# Reviewing a nanobody interface with the RelE toxin

The target was the addiction module toxin RelE from Candidatus Wildermuthbacteria, or possibly one domain of it. Its site spanned an N-terminal strand, nearby loop residues and helical surfaces.

Target sequence: MEFYFWKASDGKLPVKEFIRREIDKQNAGKFWQRLEFFRELSISSMWREQHLGHYDHELDYLRIILKGVYCRIFCIVEGQKCILFHAFIKKGNKIPAKEAKIAKERVRIYKSR

Starting nanobody: QVQLQESGGGLVQAGGSLRLSCTASGRTDRIVEMGWFRQAPGKDREFVAAIRLSGDTTDNAGSVKGRFTISRDNAKNTVYLQMNSLKPEDTAVYYCAADDFPFVSNRDQYSYWGQGTQVTVSS

Co-folded model of the target and the binder:
């Protein structure tokens, strides 16, 4: 799969900013190693091995498990491309609706370009 | 948080050589990859070369392979682009870029960019 970071109007890449701000240096290295591993997988393997999940009809998400940290990244899958819109640390059993709202607004902006 | 400063641009005759430098300053401890891009007037910015700082793995665009070499100085947070056998089509603004995480899909998504340095190759 190919991974693309959605870019905000100010030129920043929100998912990269999340990693800088919320994830320590050692886990940041593991995060990138997980994405490199996913690049070598087929789309069907990503689903079968549960690296991707469905949130609803508008959003999918990546599951990235680090040492002591469970990350979710809201995305859209377009062929072999996975566009990354919003990352957060999952602390409960459900993905909070507020996190999905942030991602959906970014998807709307992306589709209007 | 990270500033990139290019130097070494200028005017050179076709067939000549230039060496570009890019020095990173600020919070450089997380930078893992640096690279060079260029943009000619009226064209899109294009990838030229990149180097991973942990293992000195390099990659070059096909258009410059064999003529341009990217390298680095460990002690100075500096990367170099040695440009040999320059052609008029190499005329562009050359931008240094850096990222604190390895590129996964698209090298135009580097987080930090320099201001650019002009390279002009005359016939």
């Amino acid at each position: 799969m190919e991974f693309y970071f959605w870019k905000a109007s100010d030129g920043k890449l929100p998912v990269k900013e999340f990693i800088r701000r919320e994830i320590d240096k050692q886990n940041a290295g593991k995060f990138w190693q997980r994405l490199e591993f996913f690049r070598e997988l087929s789309i069907s393997s990503m689903w079968r091995e549960q690296h991707l999940g469905h949130y609803d009809h508008e959003l999918d998400y990546l599951r990235i498990i680090l040492k002591g940290v469970y990350c979710r990244i809201f995305c859209i899958v377009e062929g072999q491309k996975c566009i990354l819109f919003h990352a957060f640390i999952k602390k409960g059993n459900k993905i909070p609706a507020k996190e999905a709202k942030i991602a959906k607004e970014r998807v709307r902006i992306y589709k209007s370009r | 948080q990270v500033q990139l400063q290019e130097s070494g641009g200028g005017l050179v005759q076709a067939g000549g050589s230039l060496r570009l430098s890019c020095t990173a300053s600020g919070r450089t401890d997380r930078i893992v990859e640096m690279g060079w891009f260029r943009q000619a007037p009226g064209k899109d910015r294009e990838f030229v070369a990149a180097i991973r700082l942990s293992g000195d793995t390099t990659d070059n665009a096909g258009s410059v392979k064999g003529r341009f070499t990217i390298s680095r100085d460990n002690a100075k947070n500096t990367v170099y682009l040695q440009m040999n056998s320059l052609k008029p089509e190499d005329t562009a603004v050359y931008y240094c870029a850096a990222d604190d995480f390895p590129f996964v899909s698209n090298r135009d998504q580097y987080s930090y960019w320099g201001q650019g340095t002009q390279v002009t190759v005359s016939s």

Numbering runs sequentially along each chain, not by an antibody scheme. All structures and binding effects were predicted from models rather than measured. Each trial mutated the template, the best design up to that point.

## Trial 1: R30N and P102S

With R30N and P102S in place, predicted binding fell. R30 in CDR1 had rested against target K25, and P102 in CDR3 against target W32. The variant could not be placed reliably, leaving the cause unclear.

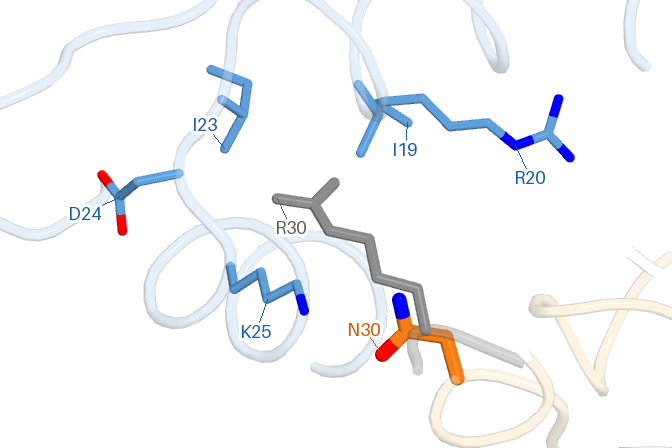
R30N near target R20, I23 and K25, with the old side chain gray, the new one orange and target residues blue. Only one of the repeated predictions is pictured each time, with dashes for its possible hydrogen bonds; the text follows the consensus of the predictions, so the two can differ.

## Trial 2: D100E and P102S

In the D100E/P102S variant, modelled recognition was intact. In CDR3, the longer glutamate kept the salt bridge to target R20 and reached W32, while S102 formed backbone hydrogen bonds with target E36 and R39. Losses, including binder D99's bridge to R20, may have offset these gains.

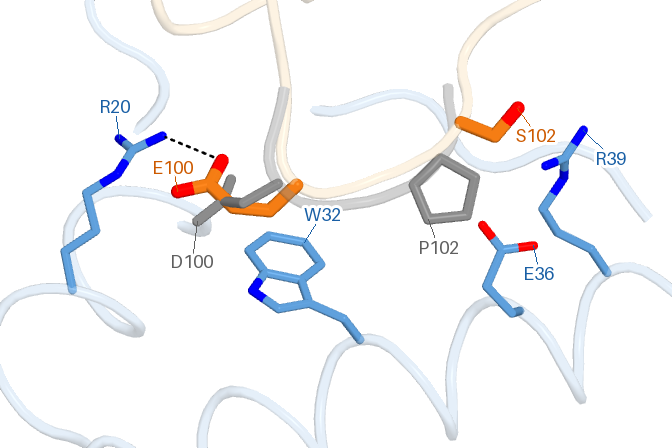
D100E and P102S with target R20, W32, E36 and R39, the old binder overlaid on the new pose.

## Trial 3: S111F

For the S111F variant, predicted binding deteriorated. S111 in CDR3 had hydrogen-bonded to target R20, which a bulky phenyl side chain cannot do. No dependable pose emerged to confirm that explanation.

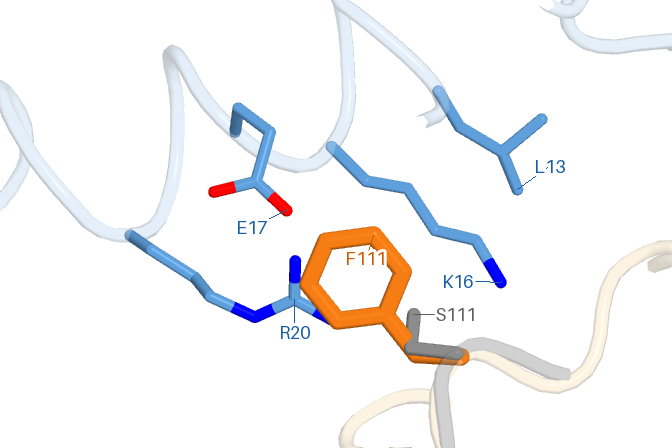
S111F overlaid on the earlier pose, near target K16 and R20.

## Trial 4: F103L

Neither the template nor the F103L variant was predicted to bind better. CDR3's F103 had only grazed target E36, whereas leucine nestled against target F3, F5 and L35. Binder Y112 lost its hydrogen bond to target R20, perhaps cancelling the benefit.

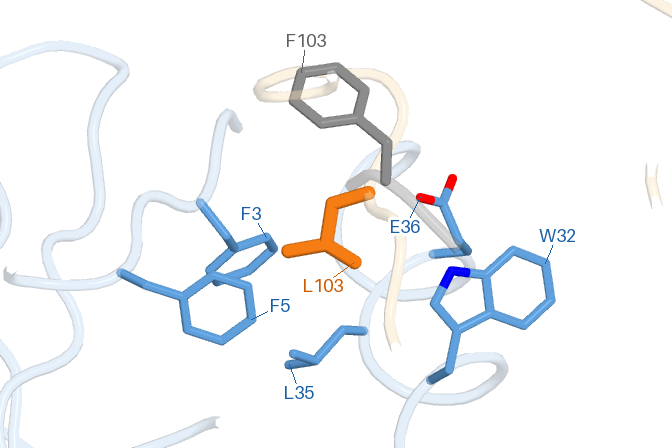
F103L beside target F3, F5, L35 and E36.

## Trial 5: Y110V

With Y110V in place, predicted binding rose sharply, and this variant became the template. The CDR3 tyrosine had only brushed target K16, and valine only brushed target L13. The benefit was probably indirect, through how the loop settled: binder D100 gained a backbone hydrogen bond to target W32, and binder F101 reached target L35.

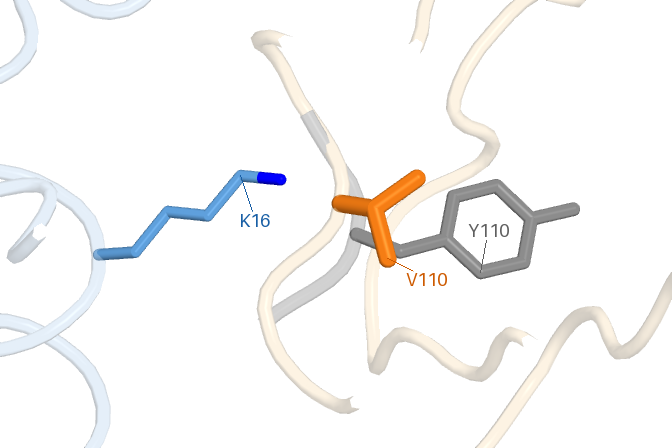
Y110V near target K16.

## Trial 6: T57S

In the T57S variant, computed recognition was essentially unchanged. Neither side chain at this CDR2 position made lasting contact with the target, which likely explained the tolerance.

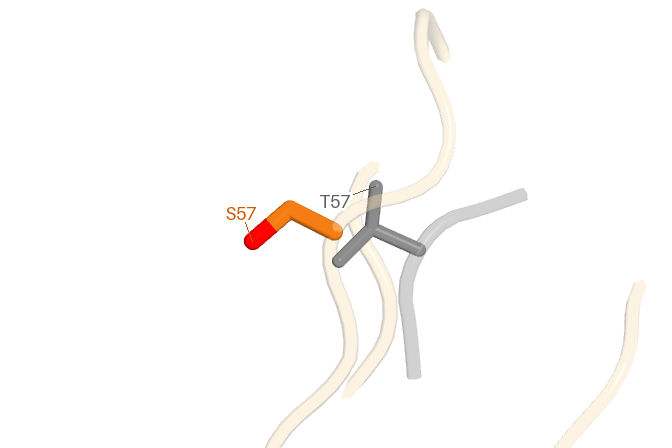
T57S, with no target residue near enough to draw.

## Trial 7: R30M and D99Y

For the R30M/D99Y variant, predicted binding deteriorated badly. R30 had hydrogen-bonded to target I23's backbone and lain against K25, while D99 in CDR3 had formed salt bridges with target K16 and R20. Losing that acid was a plausible cause, but the mutations were paired and the pose uncertain.

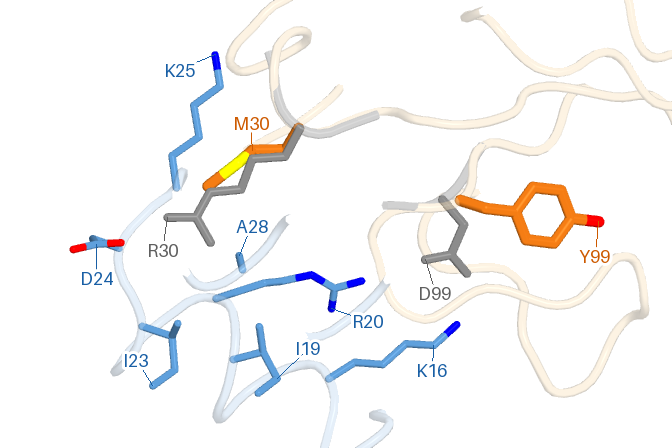
R30M and D99Y overlaid on the earlier pose, near target K16, R20, I23 and K25.

## Trial 8: R30H and D100S

Of the template and the R30H/D100S variant, the template was by far the better predicted binder. Histidine stayed against target K25 but lost the bond to I23. Serine touched target W32 but gave up the salt bridge to R20, which also lost its bond to binder S111 and now lay near binder R27. That uncompensated positive charge may have been costly.

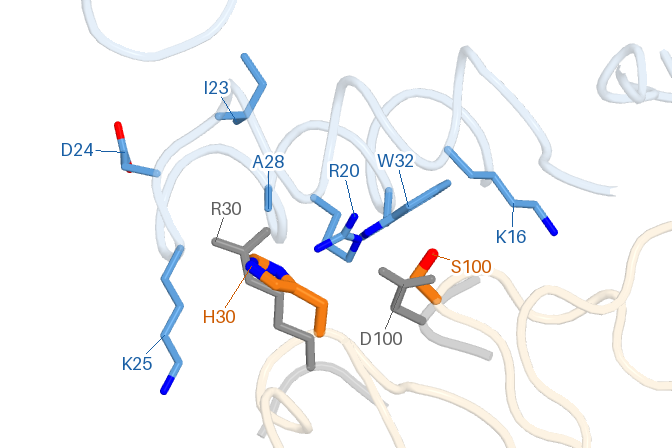
R30H and D100S with target R20, I23, K25 and W32.

## Trial 9: D108E and S111T

With D108E and S111T in place, predicted binding fell steeply. CDR3's D108 had lightly touched target K7 and L13, whereas glutamate held no stable contact. Threonine hydrogen-bonded to target K16 as well as R20, but binder Y112 lost its bond to R20. These modest shifts did not explain so large a drop.

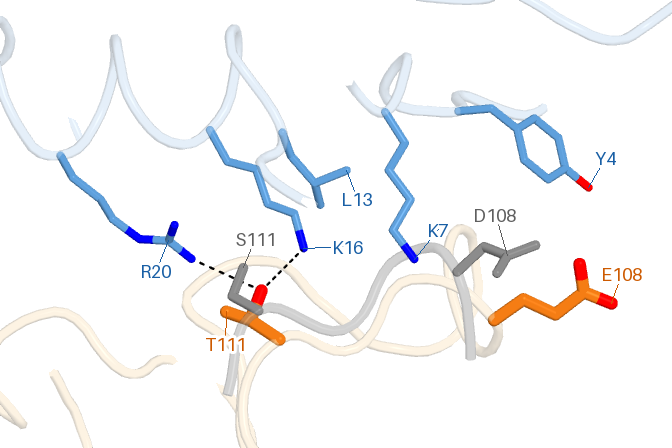
S111T and D108E near target K7, L13, K16 and R20.

## Trial 10: D100Y and V110I

In the D100Y/V110I variant, modelled recognition was much poorer. Tyrosine lay against target K16 and R20 and hydrogen-bonded to K16's backbone, while isoleucine merely skimmed K16. R20 lost its salt bridge from binder position 100 and its bonds from binder S111 and Y112, suggesting that aromatic contact could not replace this polar network.

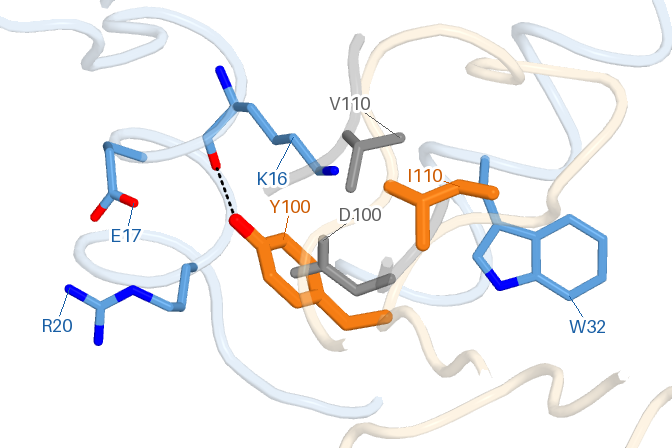
D100Y and V110I with target K16, R20 and W32.

## Trial 11: D108V

For the D108V variant, predicted binding deteriorated greatly. Valine leaned against target F5 and K16 instead of lying near K7 and L13. The pose shifted, and binder D100 lost its backbone bond to target W32. Despite its slight contacts, the aspartate may have helped position CDR3.

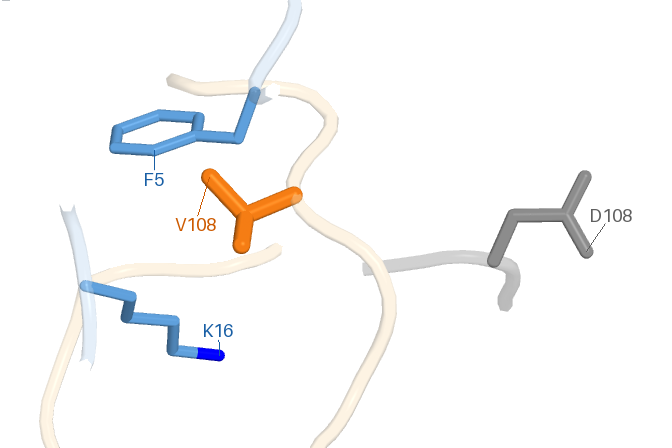
D108V with target F5 and K16, the old binder overlaid on the new pose.

## Trial 12: D29Q and D108Q

Between the template and the D29Q/D108Q variant, the prediction strongly favored the template. In CDR1, Q29 turned a glancing contact with target K25 into a backbone hydrogen bond. Q108 had no consistent partner, and binder Y112 lost its bond to target R20. The result fitted a preference for D108, although both mutations removed negative charge.

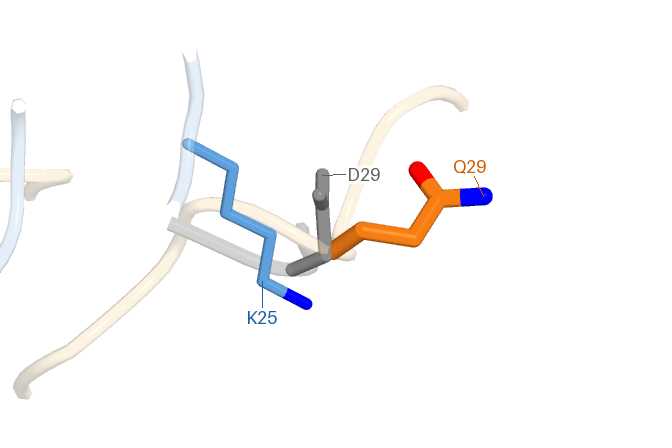
D29Q beside target K25.

## Trial 13: D29N and R52Y

With D29N and R52Y in place, predicted binding dropped heavily. Position 29 remained marginal to target K25. In CDR2, R52 had formed a salt bridge with target E36, while tyrosine engaged nothing steadily. That bridge may have been worth more than relief from repulsion by nearby target R39.

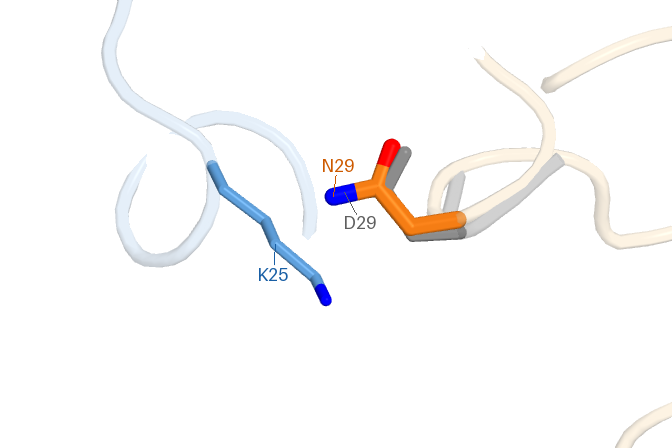
D29N beside target K25.

## Trial 14: D99N and D108E

In the D99N/D108E variant, computed recognition was far poorer, and no reliable pose was found. Asparagine lacked the charge behind D99's bridges to target K16 and R20, while glutamate lengthened the side chain near target K7. Either could have been responsible.

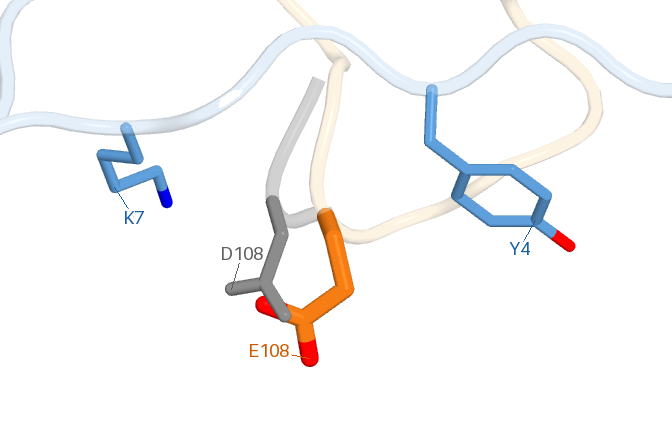
D108E near target Y4 and K7.

## Trial 15: R30N and D100E

For the R30N/D100E variant, predicted binding improved greatly, making it the new template. N30 left target I23 and K25 for W32. E100 kept the R20 salt bridge and traded a backbone bond to W32 for contact against it. Binder F101 gained target F3 and E36, and binder P102 gained target R39, suggesting a snugger fit. Each mutation had previously appeared only with P102S, so neither could be credited alone.

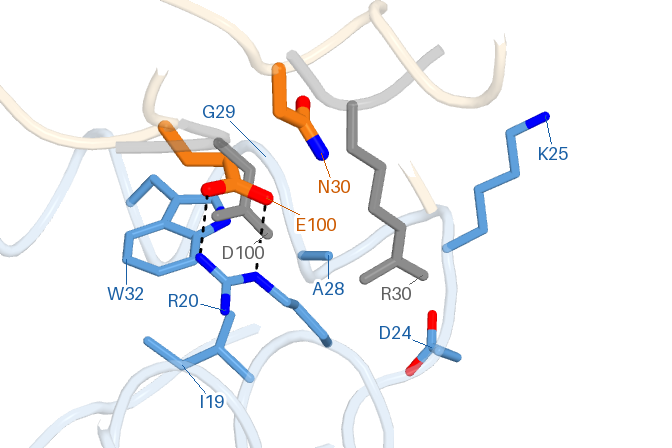
R30N and D100E with target R20, K25 and W32.

## Trial 16: F101V

Of the template and the F101V variant, the template was predicted to bind much better. CDR3's F101 had contacted target F3, F5, W32, L35, E36 and R39, while valine retained only W32. It was probably too small to fill this largely hydrophobic patch.

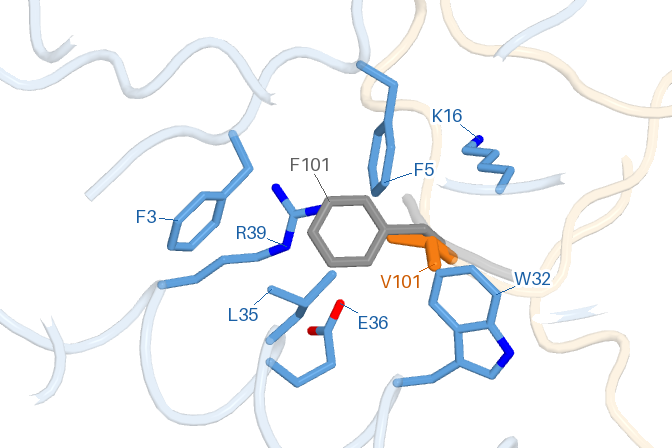
F101V among target F3, F5, W32, L35, E36 and R39.

## Trial 17: S111D

With S111D in place, predicted binding fell markedly. Aspartate replaced serine's hydrogen bond to target R20 with salt bridges to K16 and R20. However, the pose shifted: binder N30 and E100 left target W32, and binder F101 left target F3. The added charge pairing apparently came at the expense of packing.

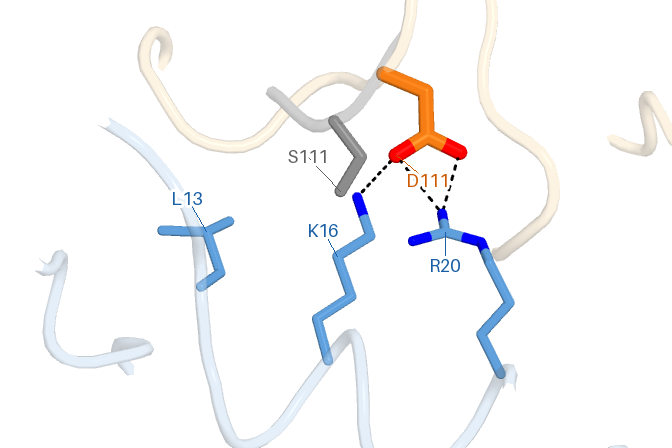
S111D near target L13, K16 and R20.

## The resulting design

The best design carried R30N, D100E and Y110V. It was predicted to bind far better than the starting nanobody, with a confidently modelled interface.

Final sequence: QVQLQESGGGLVQAGGSLRLSCTASGRTDNIVEMGWFRQAPGKDREFVAAIRLSGDTTDNAGSVKGRFTISRDNAKNTVYLQMNSLKPEDTAVYYCAADEFPFVSNRDQVSYWGQGTQVTVSS

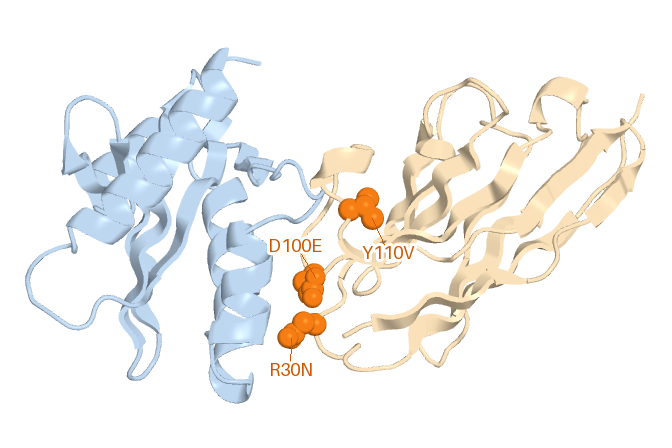
The final complex, target pale blue and binder pale orange, with side chains changed from the start as orange spheres.

## What this target wants

The predictions favored a large aromatic side chain, binder F101, against target F3, F5, W32 and L35, with binder N30 and E100 also meeting W32. They favored acids facing the target's basic residues: D99 with K16, E100 with R20 and D108 with K7. Binder S111 and Y112 hydrogen-bonded to target R20, binder R52 paired with target E36, and the untested binder Q109 bonded to target F5's backbone. At binder position 110, valine was much preferred to tyrosine.

The predictions argued against shrinking F101, making S111 bulky or acidic, or replacing D108. Removing the charge at binder positions 52, 99 or 100 also looked unfavorable, though only in paired mutations. Extra hydrophobic contacts or salt bridges were no advantage when the pose shifted to accommodate them.